Nanobody variants against a RelE/StbE family toxin

The binder covers a patch of the RelE/StbE family addiction module toxin where several strands lie between an N-terminal helix, a loop and the helical C-terminal end. This surface mixes aromatic and aliphatic side chains with charged ones. Every structure and outcome here is a prediction, and none comes from experiment.

Target sequence: MLNAEYTKAFQRDIKRLKRKHVDFTELKNVIRLVLEDTDEAKETLRRRHRAHRLQGGEWERVVECHVGNAGDWLAVWIREDGTAWFLRTGTHEEIFGN

Starting nanobody: QLQLQESGPGLVKPSETLSLTCTVSGGSVSDPFFFWGWIRQPPGKGLEWIGHIWFGGAWNYEPSLENRVTISVDTSKNQFSLKLSSVTAADTAVYYCARYDLRTETYHRGQGTLVTVSS

Backbone model:
């Protein structure tokens, strides 16, 4: 089971989403699966949440997935030395820009 | 340690494009824990945020500037750049490149370079 760390940017993203009154059930489930770090949890992230590594050099350490089926909601994290760092969550535009 | 060095012309004519480059040493522009951006200080005024970029795309620009600003990254040279089009005298300022740490929400900025917009 990985240790969890949340960037301040991620925490600000959560505050923004709370103001929009979104349902956090799926994000909490994604976080739980990431932290479990079992083969079954990773397969669930790939199949249900379309988790995949980003392309391009150091960005291949970064994983993104779709939080729910309500369109454009992503979660982005990096796995480092037994820790999962949650970097950002939100729309593609909010995380990556135009 | 980390060093950010601005470079580019110090004098730009009105209506032309201001172009600056930030050379990064002691860190990587492709590091996912950081945003890379530009701020400026017009004479006698406070710091103004221009925008920043994450992962090679435009992330967020100051709304009053967004139609004139492009920030880009060159990972092969470990650099990022600013282009500000259609400049006027109001764009005269000291320009700083900066690194924003996602984990701590702190900035490390370069030494700055004066750009004067004049006929």
């Amino acid at each position: 089971m990985l240790n969890a760390e949340y960037t301040k940017a991620f925490q600000r993203d959560i505050k923004r989403l709370k103001r929009k009154h979104v349902d956090f059930t799926e994000l909490k489930n994604v976080i739980r699966l990431v932290l479990e770090d079992t083969d079954e949890a990773k397969e669930t992230l790939r199949r249900r949440h379309r988790a995949h590594r980003l392309q391009g050099g150091e960005w291949e350490r970064v994983v993104e997935c779709h939080v729910g089926n309500a369109g454009d909601w992503l979660a982005v994290w990096i796995r480092e030395d037994g820790t999962a760092w949650f970097l950002r969550t939100g729309t593609h535009e909010e995380i990556f820009g135009n | 340690q980390l060093q950010l060095q601005e470079s580019g012309p110090g004098l730009v004519k009105p209506s032309e494009t201001l172009s600056l480059t930030c050379t990064v040493s002691g860190g990587s522009v492709s590091d996912p824990f950081f945003f890379w951006g530009w701020i400026r200080q017009p004479p006698g005024k406070g710091l103004e945020w221009i925008g920043h970029i994450w992962f090679g795309g435009a992330w967020n620009y100051e709304p009053s500037l967004e139609n004139r600003v492009t920030i880009s990254v060159d990972t092969s040279k470990n650099q990022f750049s600013l282009k500000l089009s259609s400049v006027t005298a109001a764009d005269t300022a000291v320009y700083y490149c900066a690194r924003y740490d996602l984990r701590t929400e702190t900035y490390h900025r370069g030494q700055g370079t004066l750009v004067t917009v004049s006929s």

Residues are numbered sequentially along each chain, without an antibody scheme. Each design is made from, and compared with, the best one so far, called the template.

Changing Glu105 to Gln in CDR3 is predicted to destabilize the complex. The glutamate lies against target Lys8 and forms a salt bridge with Arg12 on the same helix. Glutamine has a similar shape but no charge, so losing that pairing is the likely cost, although the variant cannot be placed reliably.

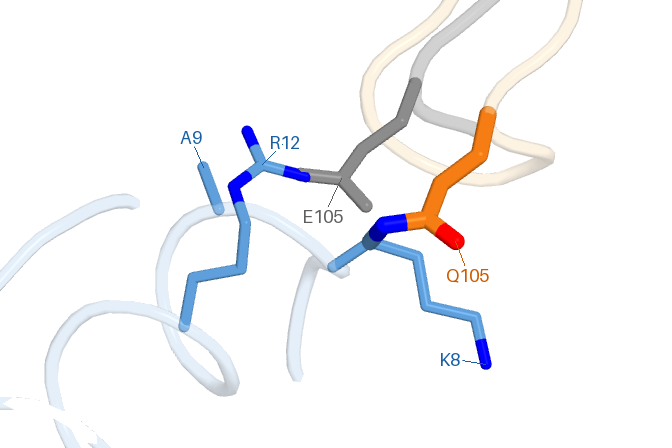
Glu105 to Gln, with the old side chain in gray, the new one in orange, and target Lys8, Ala9 and Arg12 in blue. Here and below, any dashes link polar atoms that lie close in one sampled model; a bond that most other predictions lack is treated as absent in the text.

With Trp54 to Gln in CDR2, predicted affinity decreases. The tryptophan spans target Trp59, Leu87, Arg88, Ile95 and Phe96. The new binding geometry is uncertain, but a smaller, polar amide probably cannot cover this largely hydrophobic patch as the indole ring does.

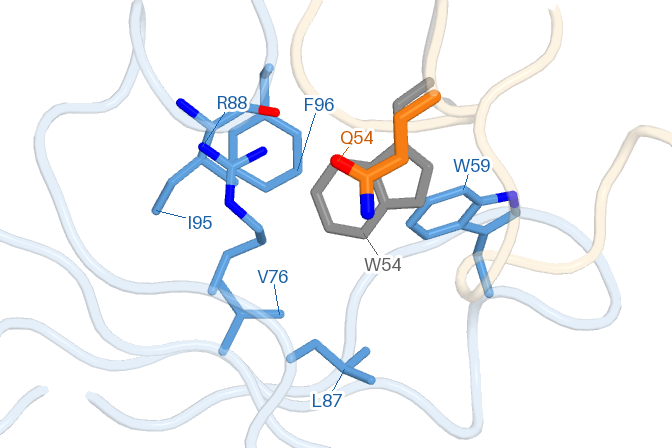
Trp54 to Gln, overlaid on the template pose, with target Trp59, Leu87, Arg88, Ile95 and Phe96.

The pair Asp31 to Arg in CDR1 and Arg103 to Tyr in CDR3 is disfavored by the calculation. Asp31 sits near the like charge of target Glu58, while Arg103 rests on target Trp85 and shares a backbone hydrogen bond with Lys8. Reversing the charge at position 31 might seem helpful, but without a dependable structure or separate variants, neither change can be judged alone.

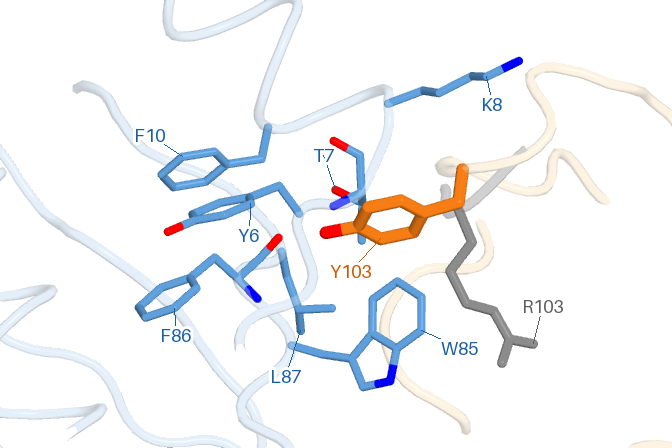
Arg103 to Tyr, overlaid on the template pose, near target Thr7, Lys8 and Trp85.

In CDR2, binder Trp59 to Thr together with Asn60 to Gln is predicted to stabilize the complex. The old tryptophan only grazes target Phe96 and Gly97, and the asparagine has no lasting partner. Thr59 now makes a backbone-to-backbone hydrogen bond with Phe96, and Gln60 bonds to the backbone of target Glu93 and Glu94. Elsewhere, binder Phe55 gains target Leu54 and Val62 and binder Asp31 no longer crowds Glu58, though binder Trp54 loses target Trp59. A smaller residue beside a longer amide may let CDR2 settle against the target's C-terminal end. Both changes enter the template.

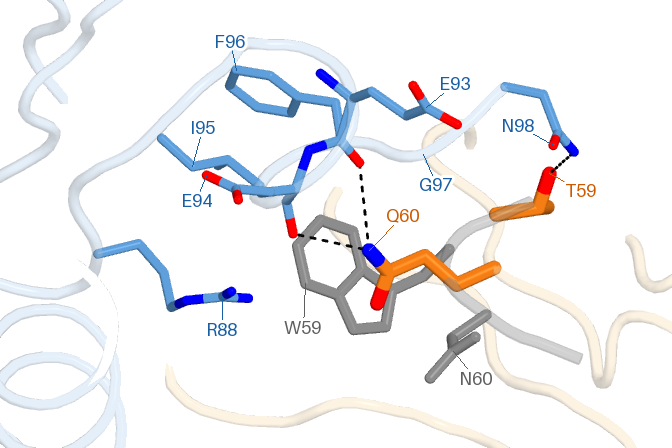
Binder Trp59 to Thr and Asn60 to Gln beside target Glu93, Glu94, Phe96 and Gly97.

The design with Phe55 to Trp in CDR2 is expected to be a much weaker binder. Phenylalanine fits among target Leu54, Trp59, Val62 and Phe96, whereas the variant finds no well-defined position. Both side chains are aromatic, which suggests that the larger ring system is too bulky for this site.

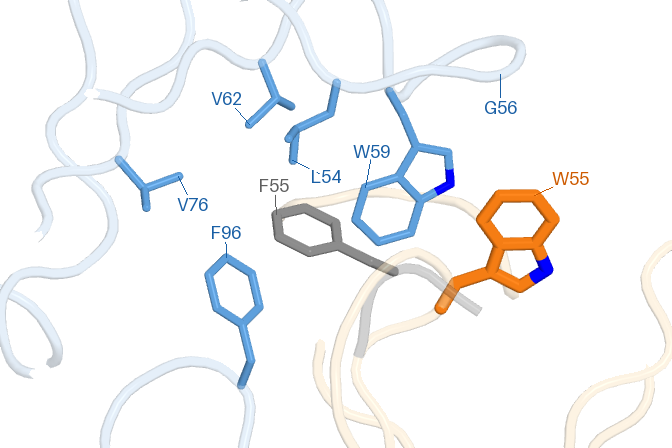
Phe55 to Trp, overlaid on the template pose, among target Leu54, Trp59, Val62 and Phe96.

Predicted affinity increases with Tyr61 to Pro in CDR2. Neither residue touches the target steadily, so the effect appears indirect. Backbone hydrogen bonds form from binder Ala58 to target Phe96 and from binder Ser30 to target Trp59, which also regains binder Trp54, while binder Phe55 loses Leu54 and Val62. Proline restricts the backbone and may hold CDR2 in a useful shape. Pro61 is kept.

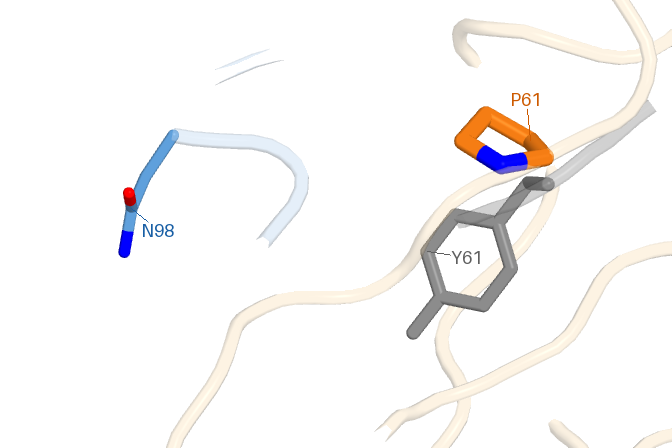
Tyr61 to Pro, with target Asn98.

Combining Pro32 to His, Phe55 to Thr and Thr104 to Glu, one in each CDR, is predicted to destabilize the complex greatly. In the template, Pro32 meets target Val62 and Ile78, Phe55 leans on target Trp59, and Thr104 just reaches target Lys8. Making two hydrophobic contact residues more polar is a plausible cause, but the new arrangement is unresolved and the effects cannot be separated.

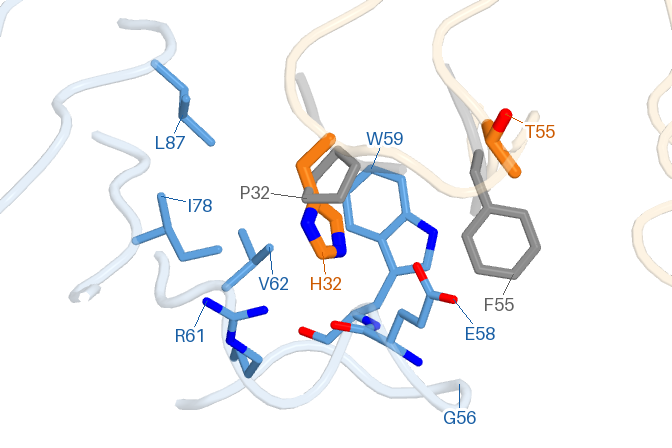
Pro32 to His and Phe55 to Thr near target Trp59, Val62 and Ile78.

Phe55 to Leu is favored by the calculation. Where the phenylalanine now engages only target Trp59, leucine contacts Leu54, Trp59 and Phe96 and adds a backbone hydrogen bond to Trp59. Binder Ser30 and Ala58 trade their hydrogen bonds for packing. A compact aliphatic side chain seems to fit here better than a flat ring, and Leu55 joins the template.

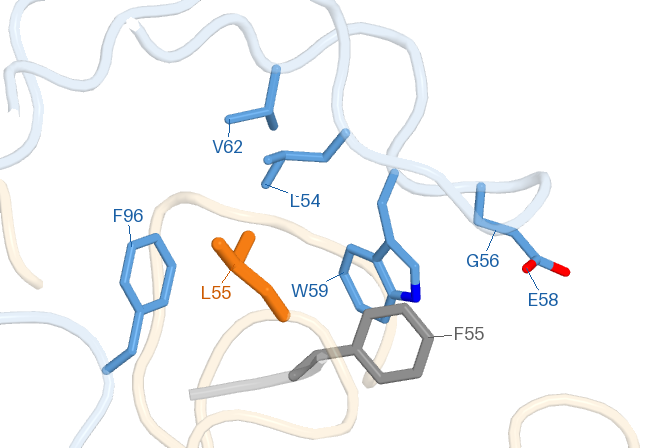
Phe55 to Leu among target Leu54, Trp59, Val62 and Phe96.

Phe34 to Tyr in CDR1 leaves predicted affinity about the same. Neither ring has a persistent target contact, so the added hydroxyl seems to have nothing to engage. Binder Leu55 loses its hydrogen bond to target Trp59 at no evident cost. The template stays as it is.

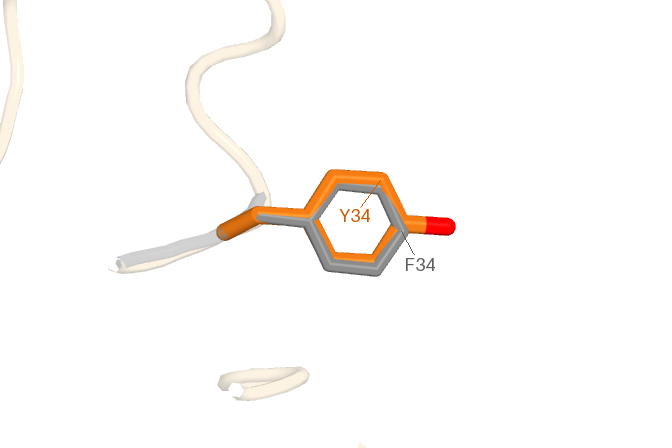
Phe34 to Tyr, with no target residue close enough to draw.

A design combining Phe34 to Tyr and Phe35 to Tyr in CDR1 with Gly57 to Val in CDR2 is expected to be a stronger binder. Phe35 only brushes target Arg88, but Tyr35 hydrogen bonds to it. Val57 sets a hydrophobic side chain against target Phe96, where glycine offers none. Since Tyr34 alone is neutral, the other two probably supply the gain, in unknown shares. All three are carried forward.

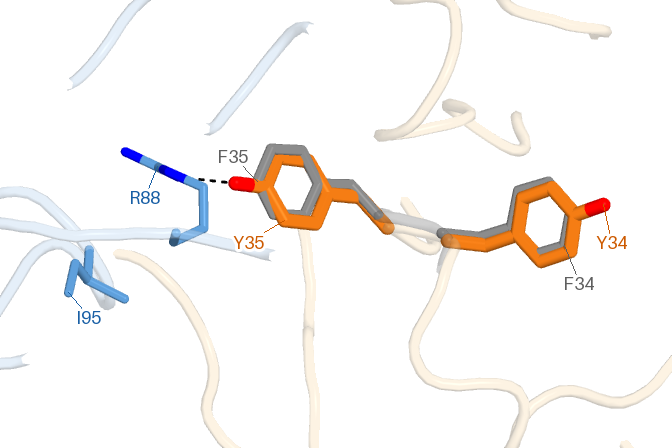
Phe35 to Tyr and Phe34 to Tyr, with target Arg88 and Ile95.

After Phe33 to Ile in CDR1, predicted affinity decreases. The ring covers Ile78, Trp85 and Leu87 on the target's strands, while isoleucine keeps only a faint contact with Leu87. A new salt bridge from binder Asp31 to target Arg61 does not make up the difference. The position seems to need the reach and breadth of a ring as well as hydrophobicity.

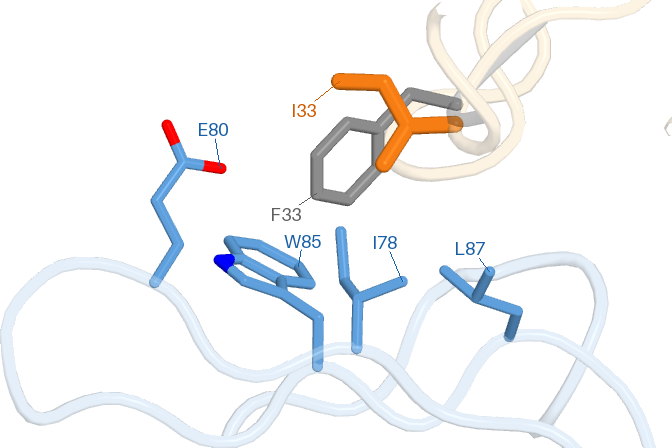
Phe33 to Ile against target Ile78, Glu80, Trp85 and Leu87.

Trp54 to Pro and Ala58 to Ser in CDR2, with Leu102 to Phe in CDR3, are strongly disfavored by the calculation. Trp54 covers target Val76, Leu87, Arg88, Ile95 and Phe96, whereas Ala58 hardly reaches Phe96. Leu102 lies against target Thr7 and Ala9 and pairs its backbone with Lys8 and Ala9. No trustworthy complex emerges. Losing the indole probably contributes, as with Gln54, though the other changes may too.

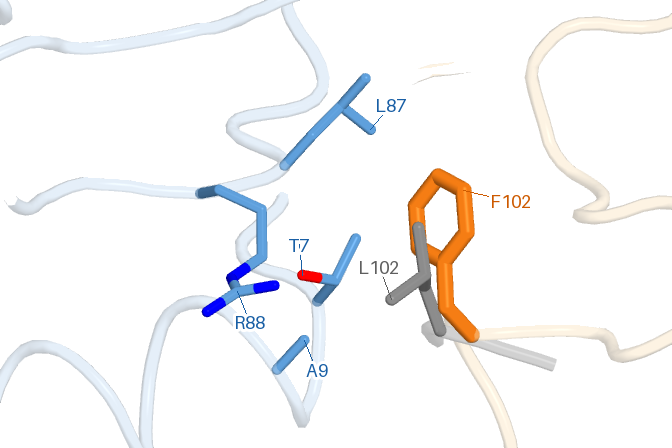
Leu102 to Phe near target Thr7, Ala9, Leu87 and Arg88.

Leu55 to Val is predicted neither to stabilize nor to destabilize the complex appreciably. Valine retains target Leu54 and Trp59 but no longer reaches Val62, suggesting that a shorter aliphatic group supplies most of what this site needs. The template keeps leucine.

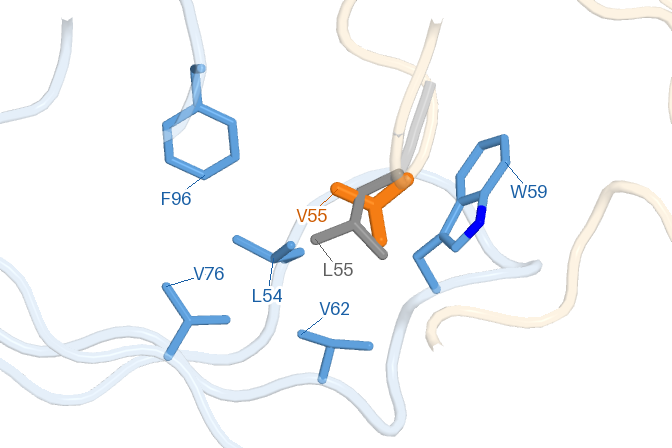
Leu55 to Val among target Leu54, Trp59 and Val62.

Predicted affinity decreases sharply for Leu55 to Glu with Leu102 to Trp. The first change puts a charge where leucine meets hydrophobic target Leu54, Trp59 and Val62. The second adds bulk where CDR3 runs close to target Thr7, Lys8 and Ala9. Either could disrupt the interface, and the variant's placement is too uncertain to tell which does.

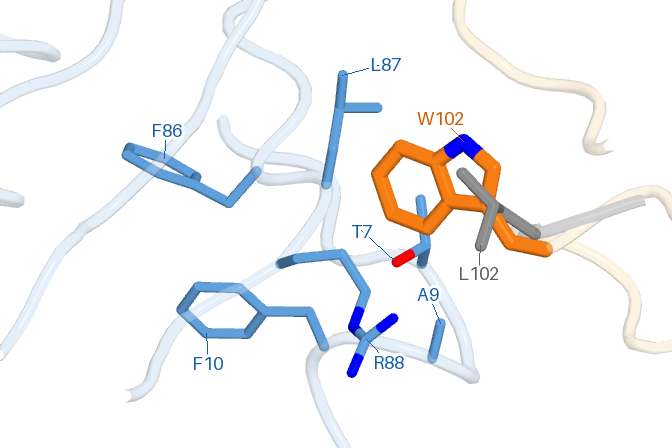
Leu102 to Trp, overlaid on the template pose, near target Thr7, Ala9, Leu87 and Arg88.

Val57 to Asp, Ala58 to Thr and Glu105 to Gln together give what is expected to be a weaker binder. Asp57 still lies on target Phe96, and position 58 remains marginal. Gln105 touches target Lys8 and Arg12 without the salt bridge, and binder Ser30 and framework Thr75 lose their links to target Trp59. The missing charge pair fits the result for Gln105 alone, and a carboxylate against a phenyl ring may add to the cost.

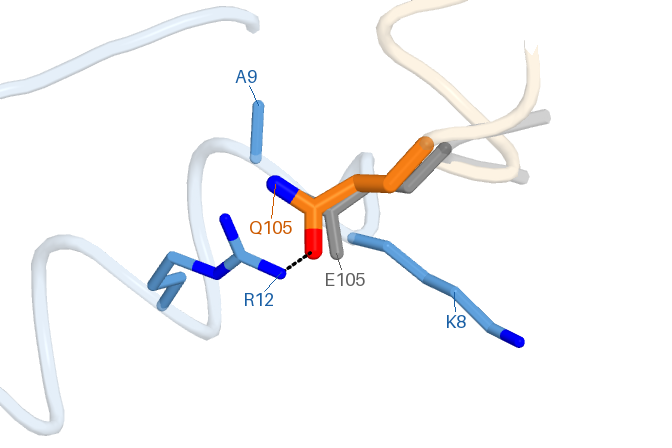
Glu105 to Gln beside target Lys8, Ala9 and Arg12.

Binder Thr59 to Ser makes little difference to predicted affinity. Serine keeps target Gly97 but gives up both the packing and the hydrogen bond with Phe96. New contacts may compensate: binder Tyr35 bonds to the backbone of target Ile95, and binder Glu105 reaches target Ala9. Threonine stays in the template.

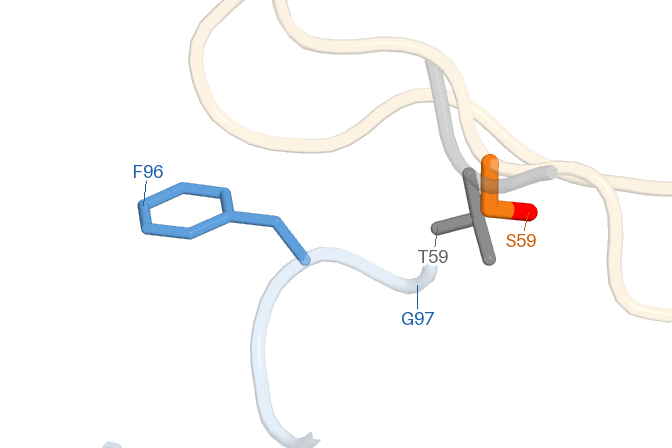
Binder Thr59 to Ser beside target Phe96 and Gly97.

Phe33 to Ser with Leu102 to Asp is predicted to destabilize the complex severely. Both positions lose their nonpolar contacts, and the binder docks differently, with Ser33 hydrogen bonded to target Arg32 and Asp102 in a salt bridge with target Lys28. Removing two hydrophobic anchors probably undermines the original arrangement, and the new polar pairs appear to be poor substitutes.

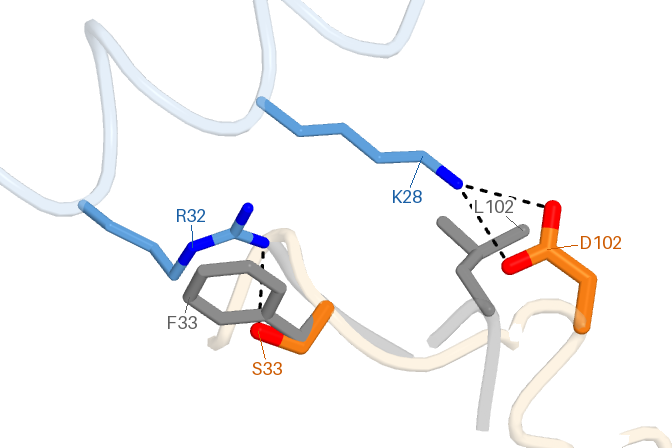
Leu102 to Asp and Phe33 to Ser, with the template overlaid on the new pose, near target Lys28 and Arg32.

The best design overall carries Phe34 to Tyr, Phe35 to Tyr, Phe55 to Leu, Gly57 to Val, Trp59 to Thr, Asn60 to Gln and Tyr61 to Pro. It is expected to be a much stronger binder than the starting nanobody, and its interface is modelled with confidence.

Final sequence: QLQLQESGPGLVKPSETLSLTCTVSGGSVSDPFYYWGWIRQPPGKGLEWIGHIWLGVATQPEPSLENRVTISVDTSKNQFSLKLSSVTAADTAVYYCARYDLRTETYHRGQGTLVTVSS

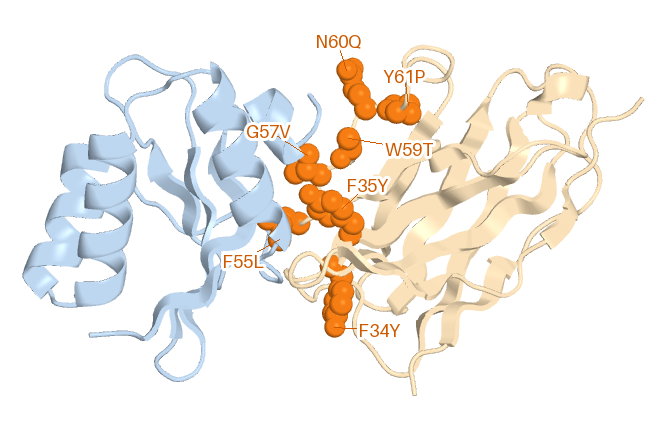
The final complex, with the target in pale blue, the binder in pale orange and the side chains that differ from the start as orange spheres.

Against this target, the predictions favor a hydrophobic center with polar partners at its edge. Binder Phe33 and Trp54 supply broad aromatic surfaces over the target's strands. Position 55 is best served by leucine or valine against target Leu54 and Trp59. In CDR3, Leu102 and Arg103 pair their backbones with the start of the target's N-terminal helix, and an acidic residue at 105 meets target Arg12. Around target Arg88, Phe96 and Gly97, the favored binder combination is Tyr35, Val57, a small residue at 59 and Gln60, supported indirectly by Pro61.

The predictions disfavor replacing the ring at 33 or 54 with a smaller side chain, enlarging 55 to tryptophan and neutralizing 105. Polar residues at 32, 55 or 57, and aromatic or acidic ones at 102, also look best avoided, although that evidence comes only from combined changes.